The target is a polymerase beta nucleotidyltransferase domain-containing protein from the Parcubacteria group: MIHMTSSEKRIKQQIKAISDMIATRFNPQRIILFGSHAWGSPTSNSDVDLFIIQQSRKTRLERQREIRSSLFPPELAIDLFVYTPKEVERRLAMGDFFVKDIMTKGKVLYARE

The starting design is a helical minibinder of 78 residues: MEEEIEKVREKLLKNAEKYRKYLGEYAELLIILIRDEDSDLSEVIKSIIYVLRKRGGDEYEEIIAEFLAIEAIYRALQ

Computed backbone of the complex, before any changes:
Amino acid sequence: MIHMTSSEKRIKQQIKAISDMIATRFNPQRIILFGSHAWGSPTSNSDVDLFIIQQSRKTRLERQREIRSSLFPPELAIDLFVYTPKEVERRLAMGDFFVKDIMTKGKVLYARE
Amino acid sequence: MEEEIEKVREKLLKNAEKYRKYLGEYAELLIILIRDEDSDLSEVIKSIIYVLRKRGGDEYEEIIAEFLAIEAIYRALQ
């Protein structure tokens, strides 16, 4: 039986709302939740860590700025990392344990077909 | 501002070298990423902390705290 406090339910709803907004505005390939909210024990001070896969000709810094600036001031602290599919492929080929775990153990919030 | 980010990079490099054996097989990759000007230092610090937690858990708490302190300095520059 799954038991969630009302605080946990509210945070999940906020994360989902943020994911839906990003998906609507930027139509990325994927939005993946990682870090303590996905595979750890989050506290009230824990950041919401989002790994976003978005095909783009812009630099990583530009992609992250665009998405970050489109978010209204959220109640949650959010860290955004916005990679292209090719950048993810390159990191996995390098043996990047962190990116591998995000891709395999992260919680997929949005996936384009 | 660029000068202050470089101070963070230098401190991060020093700490990564100091604790190289605790980073194990990922030390070389992580140091390359710290030096790469196109890297997001926030993401790199999270990668380092993630590796330390996976390799040593509670035993590496003090080492992780040093990287968290560097992350806090970097965030203050944002």

The site includes a strand surface bearing the target's Asp49, Asp79, Phe81 and Tyr83, with Asp47 in a nearby loop. Target helices add Trp39, Phe97, Phe98 and Asp101, and the basic Arg60 and Arg91. All complexes here are models, and every binding outcome is a prediction drawn from them, not a measurement. Each variant is built on, and compared with, the best design so far, called the incumbent.

## Variant 1

Lys46His/Tyr50Lys/Lys54His changes the binder's third helix. Lys46 forms salt bridges with target Asp49 and Asp79, Tyr50 lies against target Trp39, Phe97 and Phe98 and hydrogen-bonds to Asp101, and Lys54 touches target Phe97. Predicted binding is much weaker, and no reliable complex emerges. Histidine is short and mostly neutral, so it probably cannot replace Lys46's charge, while lysine lacks Tyr50's ring.

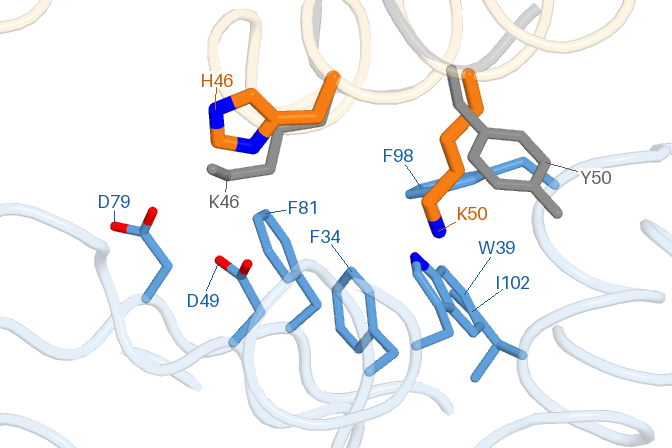
Tyr50Lys and Lys46His overlaid on the incumbent's pose near target Trp39, Asp49 and Asp79, with old side chains gray, new ones orange and target residues blue. Throughout, dashed lines are the polar contacts of just the one model drawn; the text counts only contacts that most of the models share.

## Variant 2

Lys46Val/Lys54Phe replaces the binder lysines beside the target's aspartates and Phe97, respectively. The result is a large predicted loss, with the binder's placement uncertain. Tyr50 is still present, so keeping it is not enough. Valine likely leaves the acids without a partner.

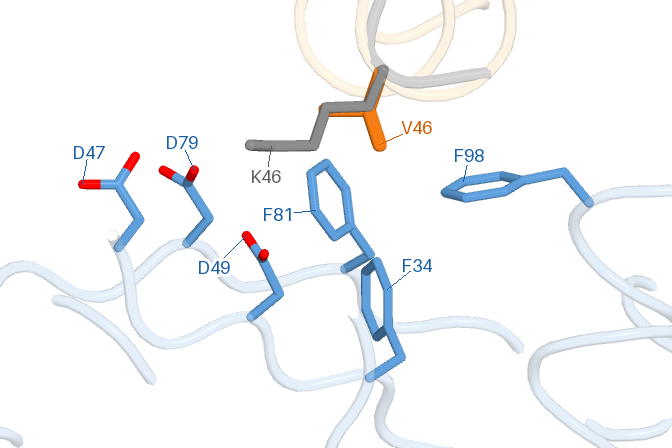
Lys46Val overlaid on the incumbent's pose near target Asp49, Asp79 and Phe81.

## Variant 3

In Leu29Phe/Ser42Arg/Ser47Met, the binder's second-helix Leu29 starts against target Asp96. On the third helix, Ser42 grazes target Phe81 and Ser47 touches target Phe98. This variant is predicted to bind more tightly and becomes the incumbent.

The new Phe29 reaches target Met94 and Phe97 as well as Asp96, Met47 spans both target phenylalanines 97 and 98, and Arg42 pairs with target Asp79. Binder Glu43 and Lys54 also gain salt bridges, to target Arg60 and Asp101. Fuller nonpolar burial and better charge matching plausibly both help, though no swap can claim the gain alone.

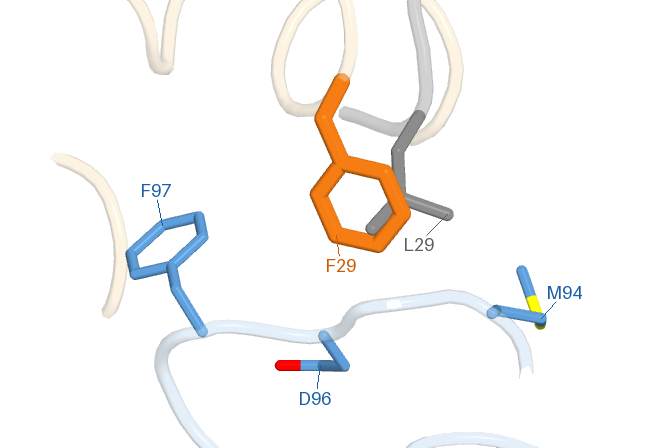
Leu29Phe beside target Met94, Asp96 and Phe97.

## Variant 4

Asp40Leu/Lys46Ile/Glu71Lys alters a binder loop residue that skims target Gln64, the lysine now bridging target Asp47, Asp49 and Asp79, and a fourth-helix glutamate close to those acids. The modelled interaction gets much weaker, and the binder shifts. Leu40 meets target Leu61, Ile46 rests on target Asp79, Phe81 and Phe98, and Lys71 pairs with target Asp47 and Asp79. A positive charge at 71 apparently does not make up for what is lost.

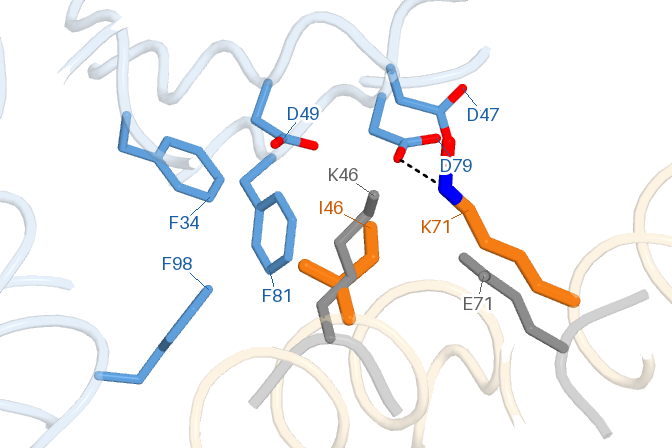
Lys46Ile and Glu71Lys near target Asp47, Asp49, Asp79 and Phe81.

## Variant 5

Phe29Glu/Leu33Met/Val51Lys changes binder residues facing the target's Arg91 to Phe97 stretch. Phe29 covers Met94, Asp96 and Phe97, Leu33 brushes Arg91, and Val51 touches Phe97. The set is predicted to be severely damaging, and the model cannot settle on a complex. Charges probably suit the surroundings of target Phe97 poorly, and Glu29 may repel target Asp96.

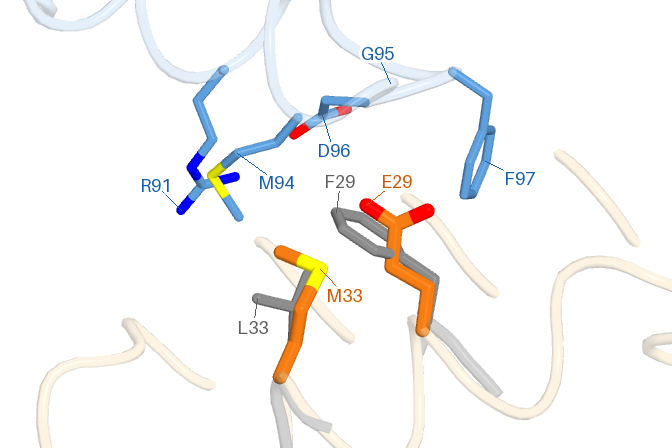
Phe29Glu and Leu33Met overlaid on the incumbent's pose near target Arg91, Met94, Asp96 and Phe97.

## Variant 6

Lys46Met/Met47Ser/Arg75Glu removes the binder's lysine at the aspartate cluster, its methionine on target Phe97 and Phe98, and its fourth-helix arginine paired with target Asp47. Predicted binding is far weaker. Met46 keeps only target Phe81, Ser47 only target Phe98, and Glu75 finds no lasting partner. Methionine approximates lysine's shape without its charge, which suggests that packing alone is insufficient here.

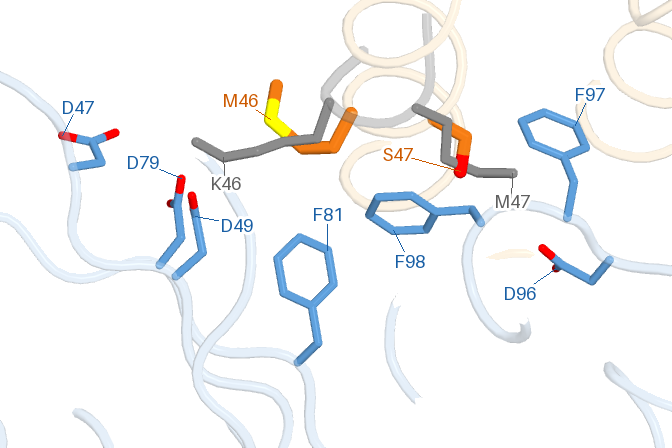
Lys46Met and Met47Ser near target Asp49, Asp79, Phe81, Phe97 and Phe98.

## Variant 7

Phe29Met/Met47Gln replaces two binder side chains that both lean on target Phe97. It is predicted to bind more weakly. Met29 retains only target Met94 and Gln47 only target Phe98, while binder Leu30 also leaves Phe97 and Glu43 loses its salt bridges. Uncovering Phe97 is a likely part of the cost.

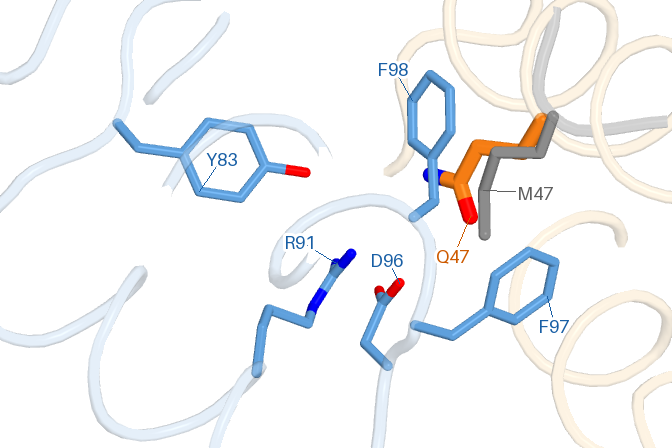
Met47Gln beside target Phe97 and Phe98.

## Variant 8

Tyr50Trp/Lys54Leu/Arg75Asn swaps the binder tyrosine among the target's aromatic rings, along with the partners of target Asp101 and Asp47. A large predicted loss follows, with no dependable binding geometry. Tryptophan is aromatic but bulkier and lacks the hydroxyl that can bond to target Asp101. The removed salt bridges may matter too.

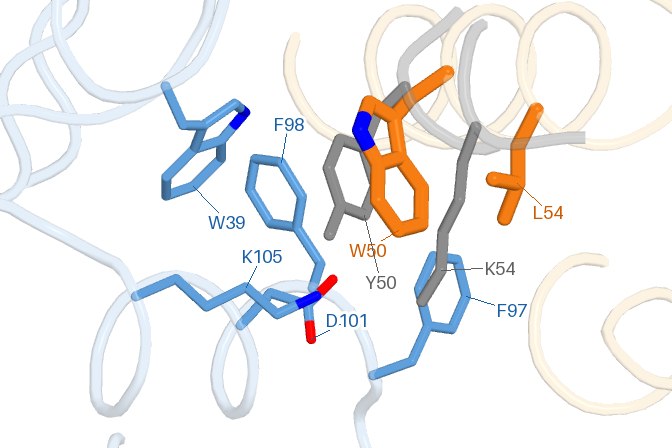
Tyr50Trp and Lys54Leu near target Trp39, Phe97, Phe98 and Asp101.

## Variant 9

Phe29Trp/Glu43Lys/Lys46Met changes the binder's ring on target Phe97, its lysine at the aspartates, and third-helix Glu43. That glutamate pairs with target Arg60 and Arg91 and hydrogen-bonds to Tyr83. The modelled interaction gets far weaker, leaving the pose unresolved. Lys43 would face like charges while Met46 abandons the acids, so both charged regions are probably mismatched.

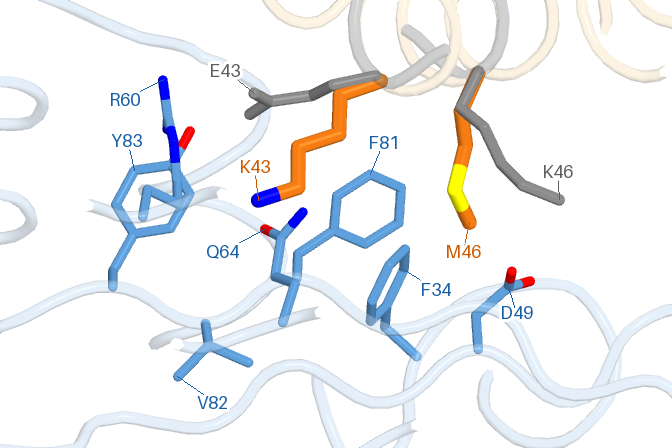
Lys46Met and Glu43Lys overlaid on the incumbent's pose near target Asp49, Arg60, Phe81 and Tyr83.

## Variant 10

Before Arg42Lys/Glu43Val/Glu71Pro, binder Arg42 contacts target Asp79 and Phe81, Glu43 engages the target's arginines and Tyr83, and Glu71 lies near target Asp47 and Asp79. The combination is predicted to be damaging. Lys42 preserves the Asp79 salt bridge, but Val43 offers only nonpolar contact with target Phe81 and Phe98. Pro71 has no stable contact and may distort its helix, as binder Arg75's release of target Asp47 could suggest.

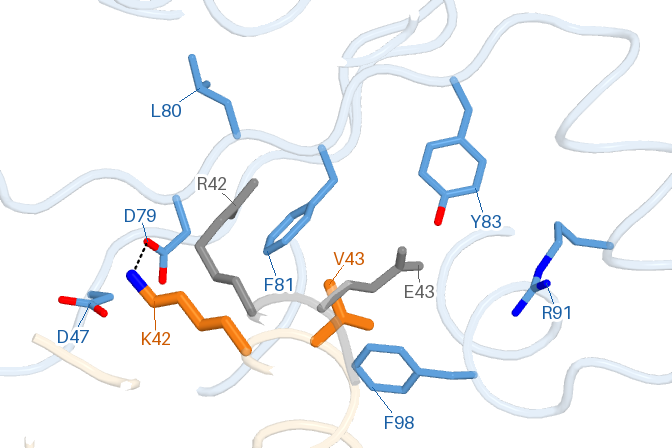
Glu43Val and Arg42Lys near target Asp79, Phe81, Tyr83 and Arg91.

## Variant 11

Met47Trp/Lys54Asn/Arg75Lys replaces the binder's methionine on target Phe97 and Phe98 and its partners for target Asp101 and Asp47. This variant is predicted to bind much more weakly. Lys75 keeps its salt bridge, but Asn54 hardly reaches target Asp101 and Trp47 touches only target Phe98. Binder Glu43 also loses its packing on target Tyr83 and its bridge to Arg91. A rigid indole may fit less well than flexible methionine.

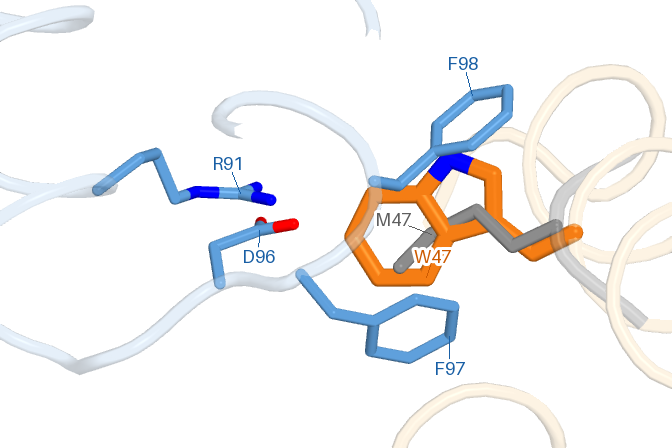
Met47Trp beside target Phe97 and Phe98.

## Variant 12

Of the binder residues in Ala16Val/Leu30Met/Asp58Glu, only second-helix Leu30 touches the target, at Phe97. The others sit in the first and fourth helices. The swaps are predicted to be advantageous and pass into the new incumbent.

Met30 only grazes target Phe97, and Val16 and Glu58 make no lasting contact. Binder Asp40 and Lys46 pick up packing on target Phe81 and Phe98, respectively, while Lys54 loses its bridge to target Asp101. These contacts do not clearly explain the gain, which may reflect adjustments within the binder.

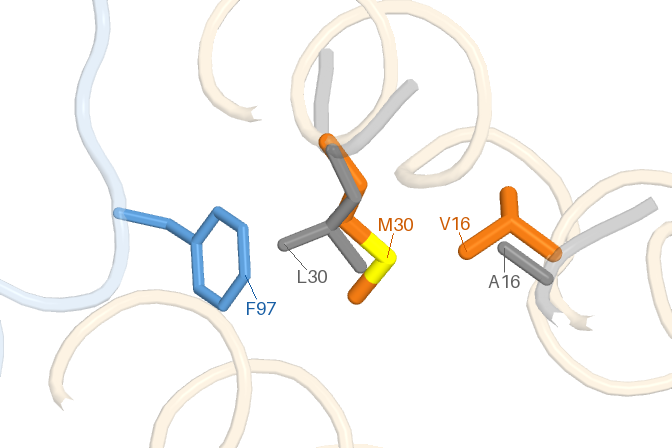
Leu30Met and Ala16Val, with target Phe97.

## Variant 13

Ile45Val/Glu71Asp shortens two binder side chains. Third-helix Ile45 has no regular target contact, and Glu71 sits near target Asp47 and Asp79. Predicted binding is stronger, so both swaps carry forward. Neither new residue touches the target consistently. The shorter Asp71 may ease repulsion, although Val45 could contribute. Lysine and proline at 71 also removed that repulsion, but came with swaps at 46 or 43 that may have masked any benefit.

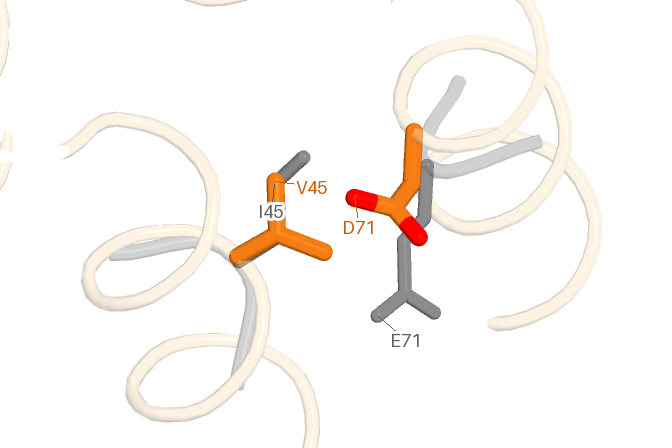
Glu71Asp and Ile45Val, with no target residue near enough to draw.

## Variant 14

Lys7Arg/Leu23Met makes conservative swaps in the binder's first helix, where neither residue has a steady target contact. The modelled interaction gets weaker. The new side chains also stay clear of the target, yet binder Phe29 loses target Met94 and Glu43 loses target Arg91. The effect seems indirect, and its cause is unclear.

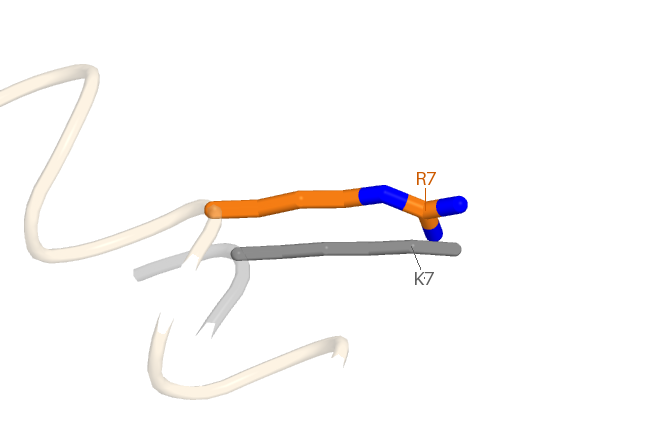
Lys7Arg, with no target residue close enough to show.

## Variant 15

Asn15Gln/Ala65Glu changes residues in the binder's first and fourth helices, both without persistent target contacts. The pair is predicted to be tolerated, with binding about the same, and the incumbent stays. Neither replacement engages the target, which probably explains the indifference.

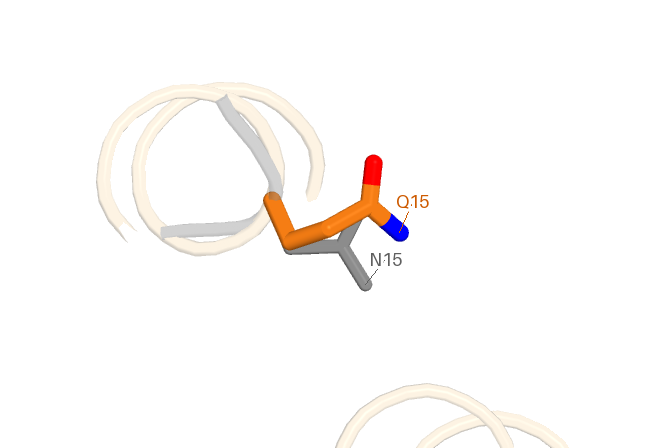
Asn15Gln, with no target residue within drawing range.

## Variant 16

Asp36Trp/Asp38Gln/Arg42Asn alters binder loop residues Asp36, which has no steady partner, and Asp38, which skims target Arg60. It also replaces the arginine paired with target Asp79. The outcome is a large predicted loss. Trp36 gains packing on target Arg90 and Met94, and Gln38 brushes target Arg60 and Arg90. However, Asn42 loses contact, binder Asp40 releases target Gln64 and Phe81, and Lys46 releases target Asp47. The new packing seemingly cannot offset these losses.

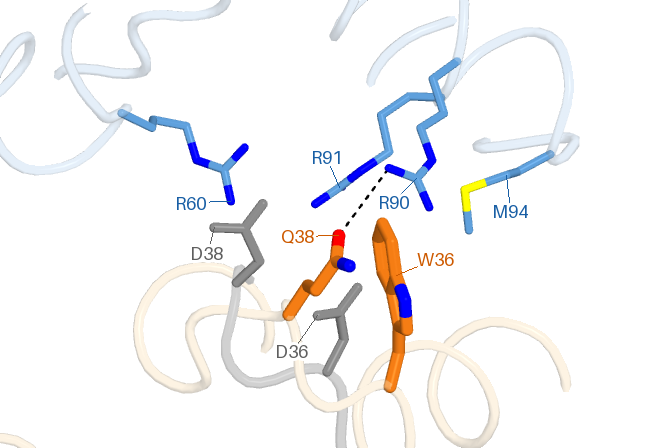
Asp36Trp and Asp38Gln near target Arg60, Arg90, Arg91 and Met94.

## Variant 17

Lys46Tyr/Tyr50Arg/Arg75Lys replaces the binder's lysine at the aspartates, its tyrosine among the aromatic rings, and an arginine that now lacks a steady contact. It is predicted to be heavily damaging, and no convincing complex forms. The swaps put a ring by the acids and a charge by the rings, probably mismatching both.

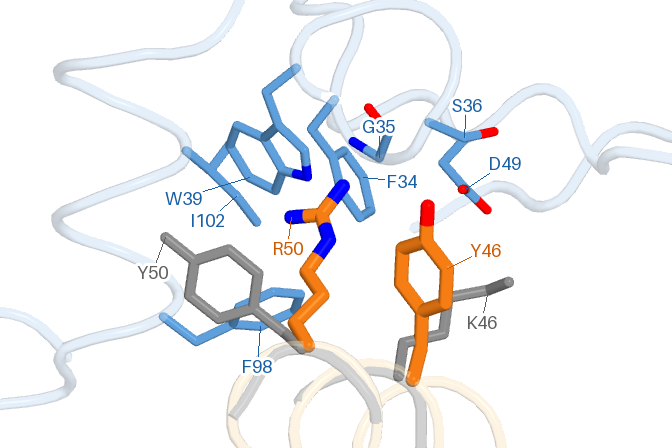
Lys46Tyr and Tyr50Arg overlaid on the incumbent's pose near target Phe34, Trp39, Asp49 and Phe98.

## Variant 18

In Leu33Met/Arg42Gln/Glu43Asp, binder Leu33 starts in light contact with target Arg91, Met94 and Asp96. Binder Arg42 pairs with target Asp79, and Glu43 bonds to target Tyr83 and Arg91. Predicted binding is much weaker, and the docking is unreliable. Glutamine gives up the charge at 42, while aspartate keeps the charge at 43 but may be too short.

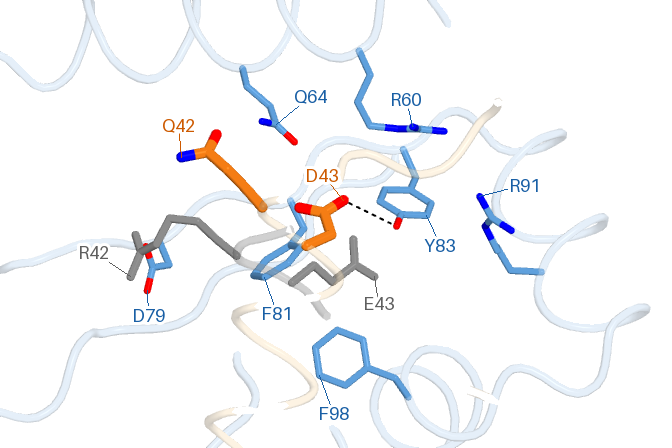
Glu43Asp and Arg42Gln near target Asp79, Phe81, Tyr83 and Arg91.

## What the target wants

The best design is variant 13, with a confidently modelled interface and far stronger predicted binding than the start. It carries Ala16Val/Leu29Phe/Leu30Met/Ser42Arg/Ile45Val/Ser47Met/Asp58Glu/Glu71Asp: MEEEIEKVREKLLKNVEKYRKYLGEYAEFMIILIRDEDSDLREVVKMIIYVLRKRGGEEYEEIIAEFLAIDAIYRALQ

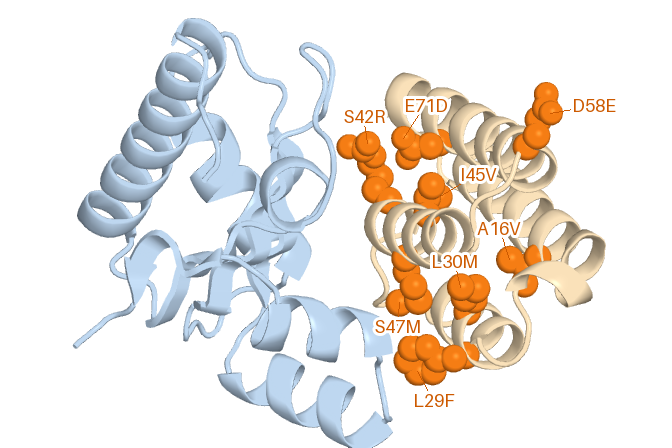
The final complex, with the target pale blue, the binder pale orange and side chains that differ from the start as orange spheres.

The predictions favor a third helix that matches each part of the site. Binder Lys46 serves target Asp47, Asp49 and Asp79, with Arg42 adding positive charge at Asp79. Binder Glu43 supplies a long acidic side chain for target Tyr83 and Arg91, and loop residue Asp40 hydrogen-bonds to target Gln64. Binder Tyr50 offers a ring to target Trp39, Phe97 and Phe98 and a hydroxyl to Asp101. Around target Phe97, the models prefer aromatic or nonpolar cover from binder Tyr26, Phe29, Met47 and Val51.

They disfavor removing the positive charge at binder positions 42 or 46, shortening or reversing the acid at 43, and placing charges at 29, 50 or 51. Extra bulk is no remedy either, since tryptophan at 29, 47 or 50 appears only in variants with large predicted losses. Every variant changes several residues, so these preferences are inferences, best supported for Lys46 and Tyr50, whose replacement always accompanies much weaker predicted binding.